Target, a spore coat protein from Clostridium: MTNIKSADKQIEENNLRVIKDELGYEALMNKKYDLYAQYCTNPELKNLCQQGAATHKQNFNQLKSYIESHQ

Starting nanobody (VHH), numbered sequentially along the chain: EVQLVESGGRLVRTGGSLRLSCAASGYTLGDAMYGWFRQAPGKEREVVAAIFIPDGLTWYADSVKGRFTISRDNAKNTVYLQMNSLKPEDTAVYYCARWELVEGSSGGSRLYDYWGQGTQVTVSS

Here is the predicted structure of the unmutated complex.
């Protein structure tokens, strides 16, 4: 996500709101790709959907770690 | 009803470039995945590229990575496959596919798939 260079160890309120919205988006996309993988019968597409789900989980964890390190 | 029409397949020389189009008619959904598949004679159909419409994430098979690019034009409901540095082993019928996930809170989710009729790509030596 974004690098908030203007903040010391504290995230500005407006930037925090944007990051929290992005956390919600990443969680939703992780869930959607998990559902695609669950119902997809083609093995290669199932694997692709699992990779997509993993990407959004990683994005979520990175954003969460960023928030936790700047509190 | 959603229909997919592929176009752009033709004969090209090794090293050439070609752009395939997949036009969707019927309606647009925000939650859809598109894929380009190919099937060479005597081989199973394989996925070569995919794009996830909600976030625009793309994926490529190793055999085409760096040479093929999938993209979209949402205003035209069209997905493209740009194929560069073509090789004889890229010869196949190319199919466009679209998947729609319909979530049901009480009845479970369902995945619906739509396929085009295919377009022939032939890469000559």
């Amino acid at each position: 996500m974004t690098n908030i260079k203007s903040a010391d160890k504290q995230i500005e309120e407006n930037n925090l709101r944007v990051i929290k919205d992005e956390l919600g988006y990443e969680a939703l996309m992780n869930k959607k790709y998990d559902l695609y993988a669950q119902y997809c019968t083609n093995p290669e597409l199932k694997n692709l959907c699992q990779q997509g789900a993993a990407t959004h989980k990683q994005n979520f964890n990175q954003l969460k770690s960023y928030i936790e390190s700047h509190q | 009803e959603v229909q997919l029409v592929e176009s752009g397949g033709r004969l090209v020389r090794t090293g050439g470039s070609l752009r395939l189009s997949c036009a969707a008619s019927g309606y647009t959904l925000g939650d859809a995945m598109y894929g380009w598949f190919r099937q060479a004679p005597g081989k199973e159909r394989e996925v070569v590229a995919a794009i996830f419409i909600p976030d625009g994430l793309t994926w490529y098979a190793d055999s085409v990575k760096g040479r093929f690019t999938i993209s979209r034009d949402n205003a035209k409901n069209t997905v493209y496959l740009q194929m560069n540095s073509l090789k004889p082993e890229d010869t196949a019928v190319y199919y466009c596919a679209r998947w729609e996930l319909v979530e049901g809170s009480s009845g479970g989710s369902r995945l619906y798939d739509y396929w085009g009729q295919g377009t022939q790509v032939t890469v000559s030596s």

All structures and changes in binding here are computed predictions, not measurements.

## Trial 1: E103I

Binder E103, in CDR3, only grazes target K31. Modelled in complex with the target, the E103I variant is seemingly a stronger binder than the starting design, and it becomes the parent. I103 packs against target L35, and binder S109 gains a hydrogen bond to target Y39. A nonpolar side chain probably suits this leucine-bearing stretch of helix better than a carboxylate does.

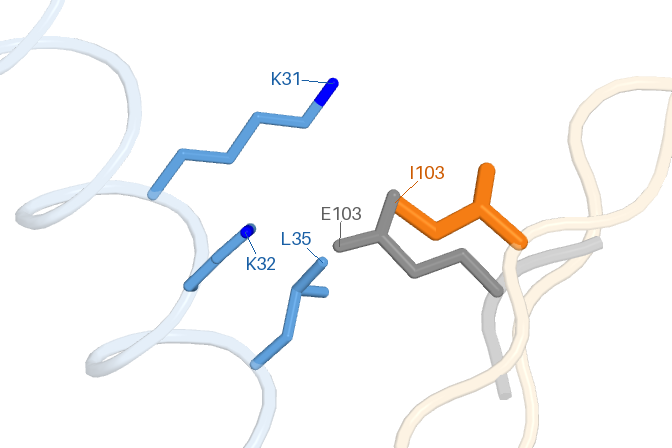
E103I beside target K31, K32 and L35, with the old side chain gray, the new one orange and target residues blue. Dashes in these pictures mark polar contacts in a single prediction; the text follows the consensus of the predictions, so the two can differ.

## Trial 2: D31T

Binder D31, in CDR1, rests against target K32 and forms a salt bridge with it. Predicted affinity after D31T stands below that of the parent, so D31 stays. Threonine still hydrogen-bonds to the lysine, but a neutral hydroxyl is probably a poor replacement for an opposite charge.

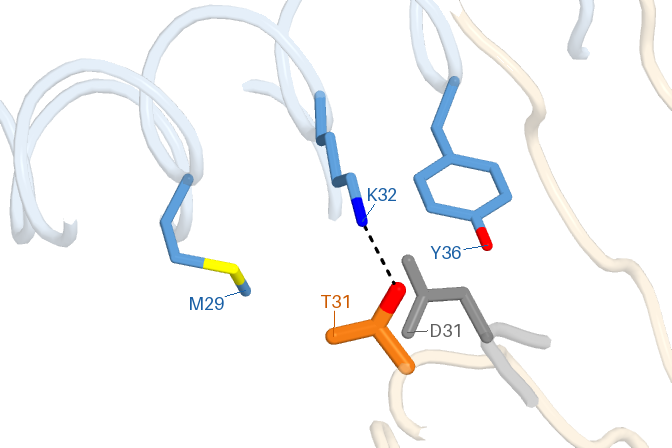
D31T with target M29, K32 and Y36.

## Trial 3: L111V

Binder L111, in CDR3, lies against target Y36 and Y39. If the binder acquires L111V, the complex is expected to be less stable, and the edit is dropped. V111 reaches only target Y39, and binder S109 loses a hydrogen bond to that tyrosine. Valine, one carbon shorter, seems too small to span both rings.

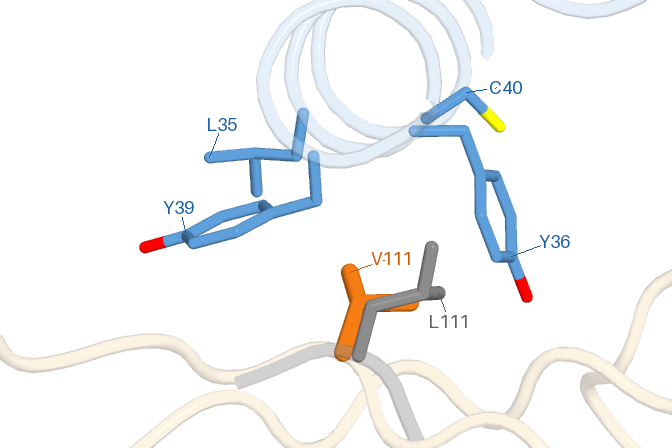
L111V near target L35, Y36, Y39 and C40.

## Trial 4: L111S

The same binder leucine, in contact with target Y36 and Y39, now becomes serine. With L111S, computed binding comes out weaker than for the parent, which keeps L111. The variant cannot be placed reliably on the target. Together with L111V, it suggests that the tyrosines favor a sizeable nonpolar neighbor.

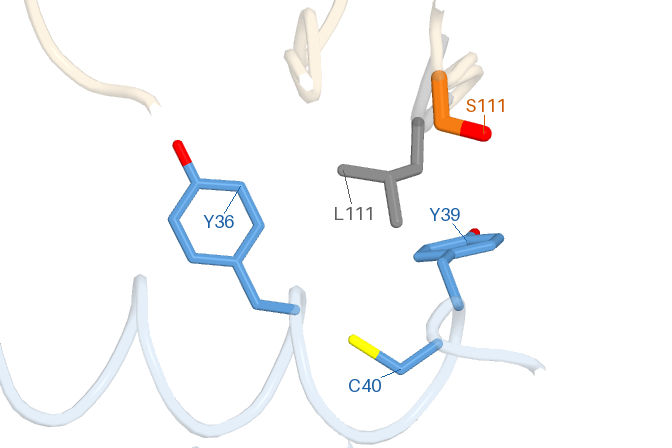
L111S with target Y36, Y39 and C40.

## Trial 5: D31Y

Tyrosine replaces binder D31, the salt-bridge partner of target K32. With D31Y in place, the nanobody is predicted to bind far worse, and the parent stands. No dependable model of the complex emerges. The charge is lost, as in D31T, and the bulky ring may be hard to accommodate as well.

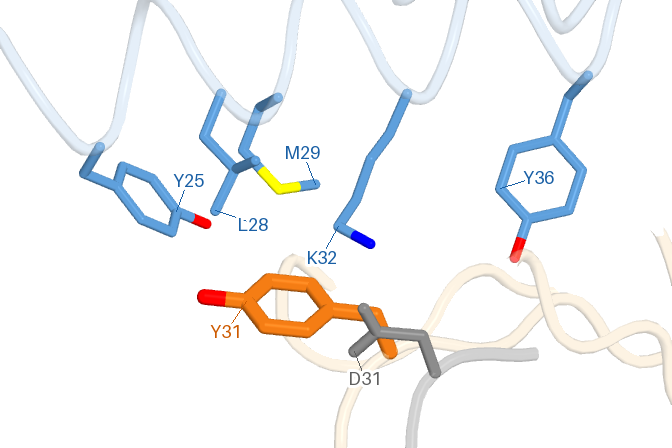
D31Y among target Y25, L28, M29, K32 and Y36.

## Trial 6: L57P

Binder L57, in CDR2, touches target Y33 and L48. The modelled L57P variant appears to be a weaker binder and is set aside. P57 keeps only the contact with target Y33, and nearby binder D55 loses its hydrogen bond to that residue. Proline has less reach and restricts the backbone, which may shift the loop.

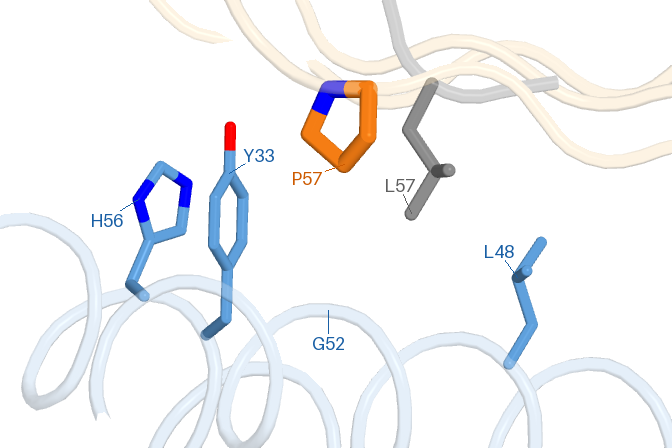
L57P beside target Y33, L48, G52 and H56.

## Trial 7: D55R/T58R

In CDR2, binder D55 hydrogen-bonds to target Y33 and H56 and packs against target M29 and Y33, while binder T58 just brushes target L48. Computed affinity after D55R/T58R falls below the parent's, and neither edit is kept.

R55 turns to different target residues, forming a salt bridge with E22 and both packing and a backbone hydrogen bond with Y25. R58 finds no lasting partner, and binder S109 loses its hydrogen bonds to target Y39. The new contacts apparently fail to repay the lost ones, though the two edits cannot be judged separately.

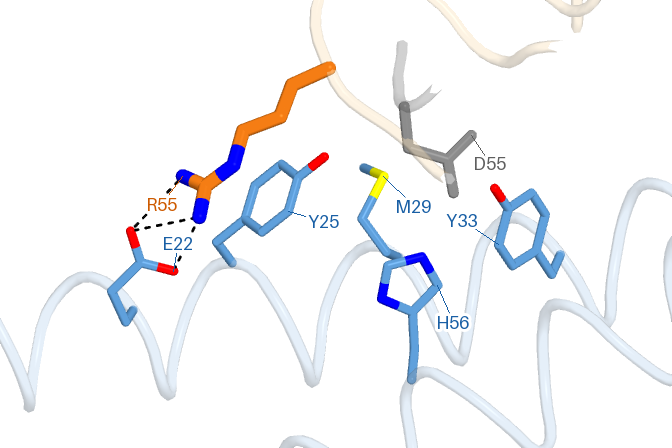
D55R with target E22, Y25, M29, Y33 and H56.

## Trial 8: S109K

Binder S109, in CDR3, hydrogen-bonds to target Y39, partly through backbone atoms. Should the binder acquire S109K, the complex is predicted to be much less stable, so serine remains. The bound arrangement is too uncertain to read. A long, charged lysine may not fit where the small serine approaches the tyrosine.

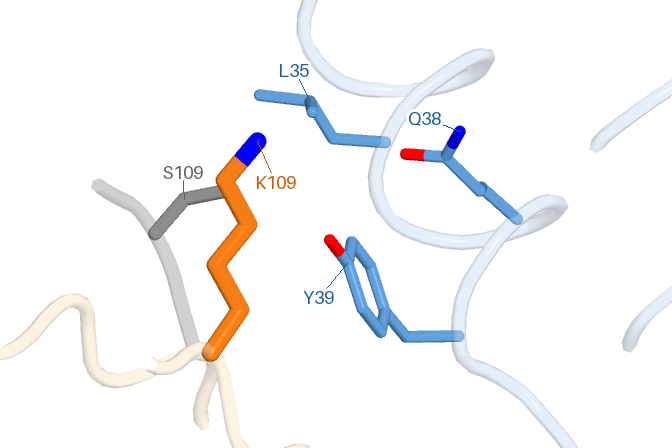
S109K near target L35, Q38 and Y39.

## Trial 9: D31Q/W59N

Binder D31 pairs with target K32, and binder W59, in CDR2, lies against target E44 and L48. With D31Q/W59N, predicted binding comes out weaker than for the parent, and both edits are discarded. There is no trustworthy structure to inspect. One edit removes a negative charge and the other a broad aromatic surface, and either or both could be responsible.

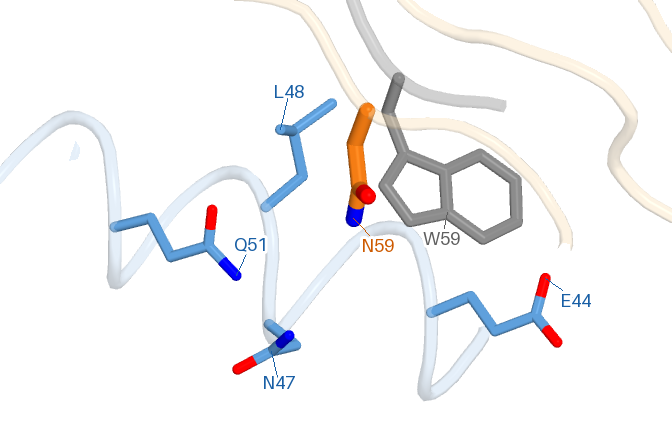
W59N with target E44, N47, L48 and Q51.

## Trial 10: M33F/F52E

Binder M33, in CDR1, contacts target Y36, L45 and C49. Binder F52, in CDR2, contacts target M29, Y33 and Y36. With M33F/F52E in place, the nanobody is expected to bind far worse, and the parent is unchanged. The prediction does not settle on a binding mode. Burying glutamate among these largely nonpolar residues is plausibly costly, but the added phenylalanine may contribute too.

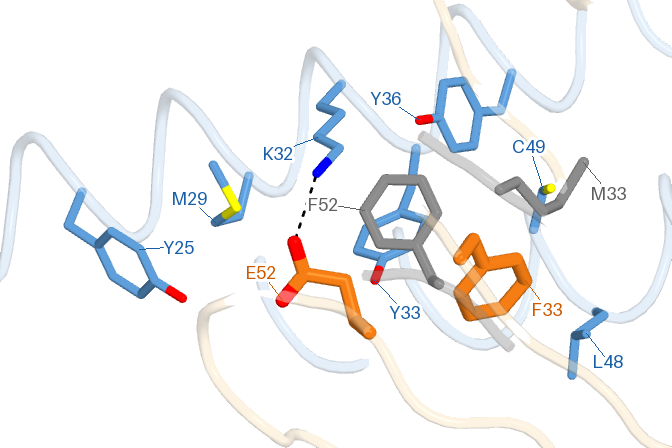
M33F/F52E among target Y25, M29, K32, Y33, Y36, L48 and C49.

## Trial 11: M33F

This time binder M33, which touches target Y36, L45 and C49, changes alone. Modelled with the target, the M33F variant is seemingly a weaker binder, so methionine stays. F33 meets target Y33, Y36, L48 and C49 but leaves L45, and binder S109 loses a hydrogen bond to target Y39. A flexible chain may fit here better than a rigid ring. The drop is smaller than in trial 10, which suggests that F52E does harm of its own there.

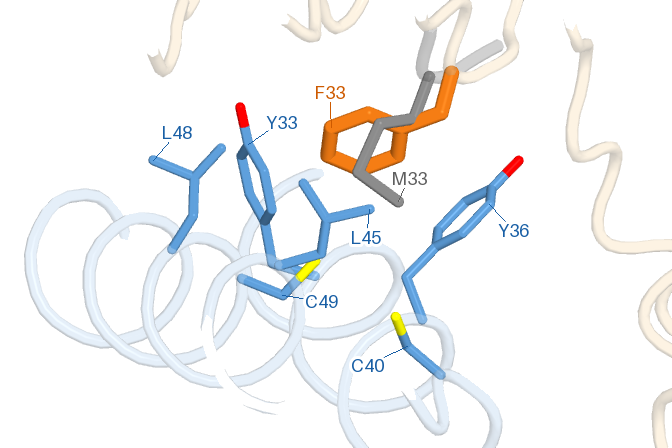
M33F with target Y33, Y36, C40, L45, L48 and C49.

## Trial 12: D55Y

Tyrosine replaces binder D55, which touches target M29 and hydrogen-bonds to target Y33 and H56. Predicted affinity after D55Y stands far below that of the parent, so aspartate stays. The model gives no reliable placement. A large ring probably cannot reproduce the compact carboxylate's hydrogen bonds.

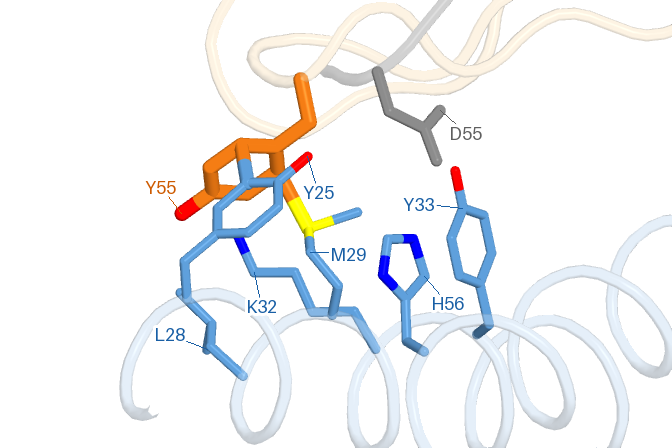
D55Y among target Y25, L28, M29, K32, Y33 and H56.

## Trial 13: F52Y

This edit adds a hydroxyl to binder F52, whose ring sits against target M29, Y33 and Y36. If the binder takes on F52Y, the complex is expected to be less stable, and the parent retains F52. Y52 keeps those partners and adds target K32, while binder S109 loses a hydrogen bond to target Y39. The hydroxyl may give up water without gaining a hydrogen bond in return.

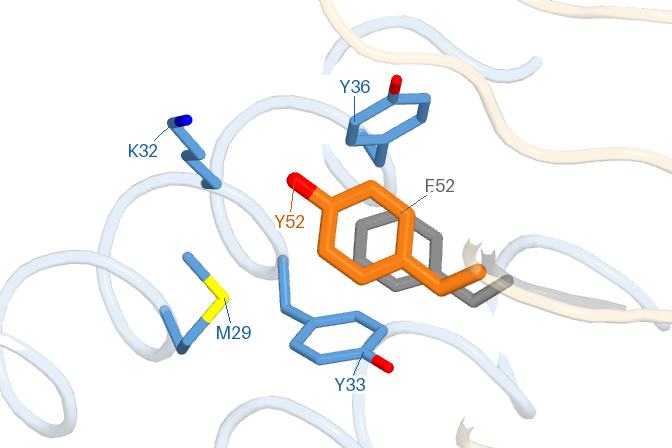
F52Y beside target M29, K32, Y33 and Y36.

## Trial 14: T58V/L101V

Binder T58 skims target L48, and binder L101, in CDR3, rests on target L35 and Y36. With T58V/L101V, computed binding comes out stronger than for the parent, and both edits carry forward.

V58 still hardly reaches target L48. V101 keeps both of the leucine's partners and adds packing and a backbone hydrogen bond with target K32, while binder A50 and F52 gain contact with target L45. The shorter side chain may let CDR3 sit closer to the helix, but neither edit can be credited alone.

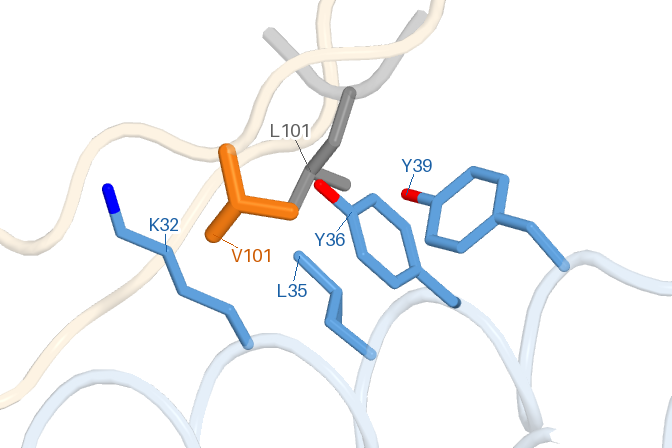
L101V with target K32, L35, Y36 and Y39.

## Trial 15: V58S

Serine replaces binder V58, which has only a glancing contact with target L48. With V58S in place, the nanobody is predicted to bind worse, so valine stays. S58 touches that leucine just as lightly, so direct contacts do not explain the result. A branched side chain may help hold the local backbone in shape.

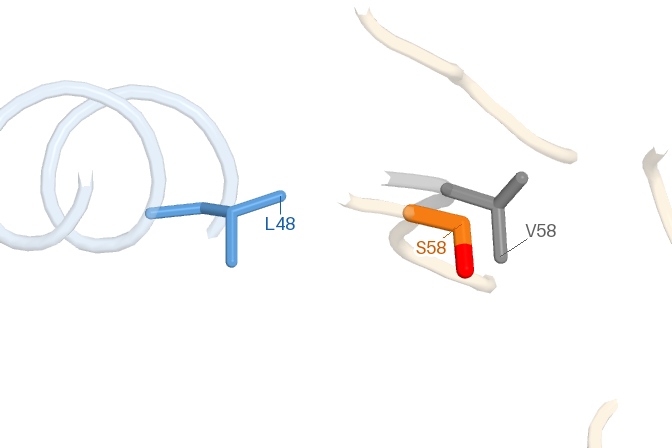
V58S near target L48.

## Trial 16: W99I

In the current parent, binder W99, in CDR3, lies against target Y36, Y39 and C40. The modelled W99I variant appears to be a stronger binder and becomes the parent. I99 keeps both tyrosines, and binder D113 gains packing and a hydrogen bond with target Y39, although binder L111 loses target Y36. Removing the bulky indole may let target Y39 settle against the loop.

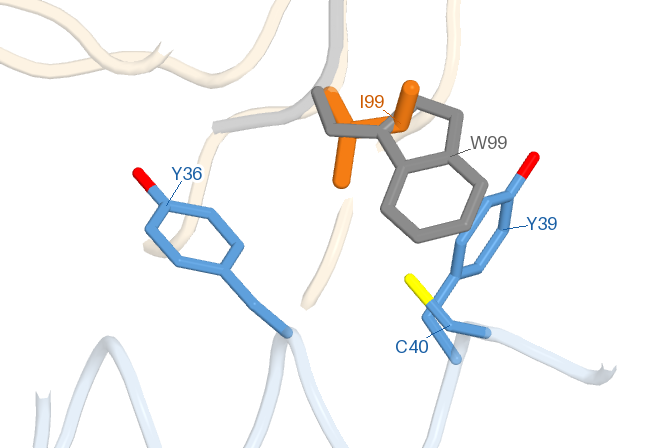
W99I beside target Y36, Y39 and C40.

## Trial 17: I99T

Binder I99, in contact with target Y36 and Y39, becomes threonine. Computed affinity after I99T lies far below the parent's, and the edit is dropped. T99 touches the same tyrosines, but binder V101 loses its backbone hydrogen bond to target K32, and binder D31 leaves target M29. A smaller, polar side chain probably fills this space poorly and lets the loops shift.

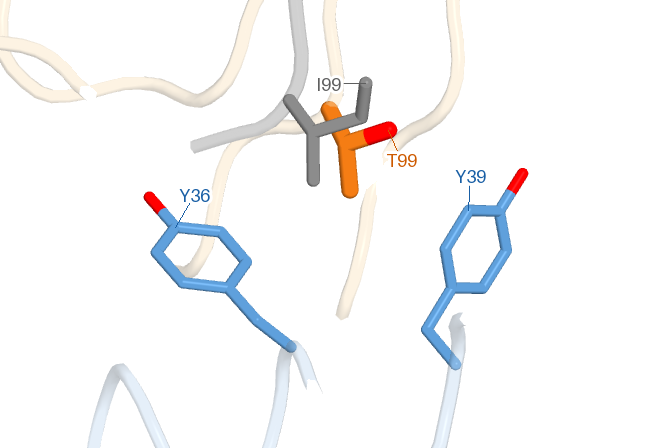
I99T with target Y36 and Y39.

## Trial 18: A32I/I99M

Binder A32, in CDR1, grazes target Y36, while binder I99 sits against target Y36 and Y39. Assuming the binder acquires A32I/I99M, the complex is predicted to be much less stable, and neither edit is kept. Both new residues keep the old partners, but the two neighboring contacts lost with I99T disappear again. Crowding by I32 or the longer, unbranched M99 could be responsible.

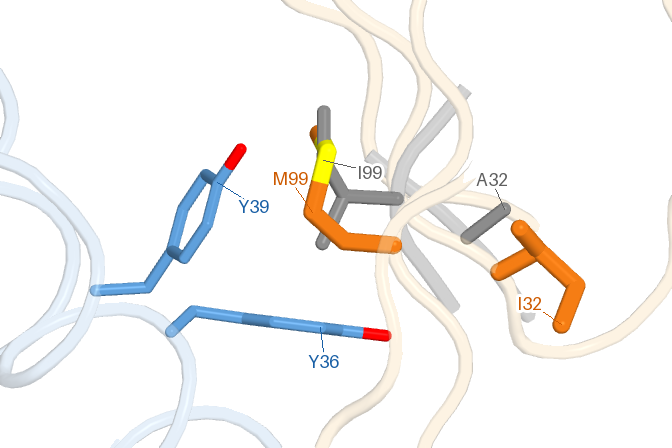
A32I/I99M near target Y36 and Y39.

## The best design

The best design comes from trial 16 and carries T58V/W99I/L101V/E103I. It is predicted to bind far better than the start, and its interface is modelled with confidence.

Final sequence: EVQLVESGGRLVRTGGSLRLSCAASGYTLGDAMYGWFRQAPGKEREVVAAIFIPDGLVWYADSVKGRFTISRDNAKNTVYLQMNSLKPEDTAVYYCARIEVVIGSSGGSRLYDYWGQGTQVTVSS

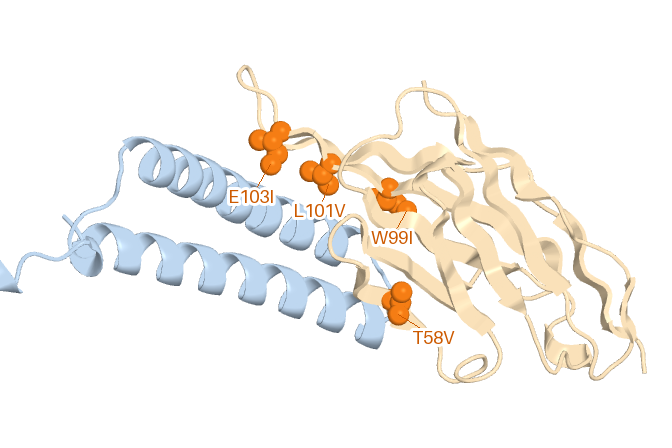
The whole final complex, with the target pale blue, the binder pale orange and the side chains that differ from the start as orange spheres.

## What this target wants

The predictions favor medium-sized aliphatic side chains in CDR3. Binder I99 covers target Y36 and Y39, binder V101 meets target K32, L35 and Y36, binder I103 lies along target L28, K31 and K32, and binder L111 touches target L35 and Y39. At binder position 99, isoleucine is preferred to both bulky tryptophan and polar threonine. Binder M33, F52, L57 and W59 extend the nonpolar surface over target Y33, Y36, L45 and L48, and valine outranks serine at binder position 58 despite little contact.

Aspartates supply the favored polar contacts: binder D31 pairs with target K32, binder D55 hydrogen-bonds to target Y33 and H56, and binder D113, never edited, hydrogen-bonds to target Y39.

On the binder, the predictions argue against replacing D31 or D55, especially with tyrosine, and against shortening L111. They also disfavor a more polar group at 52, phenylalanine at 33, proline at 57 and lysine at 109.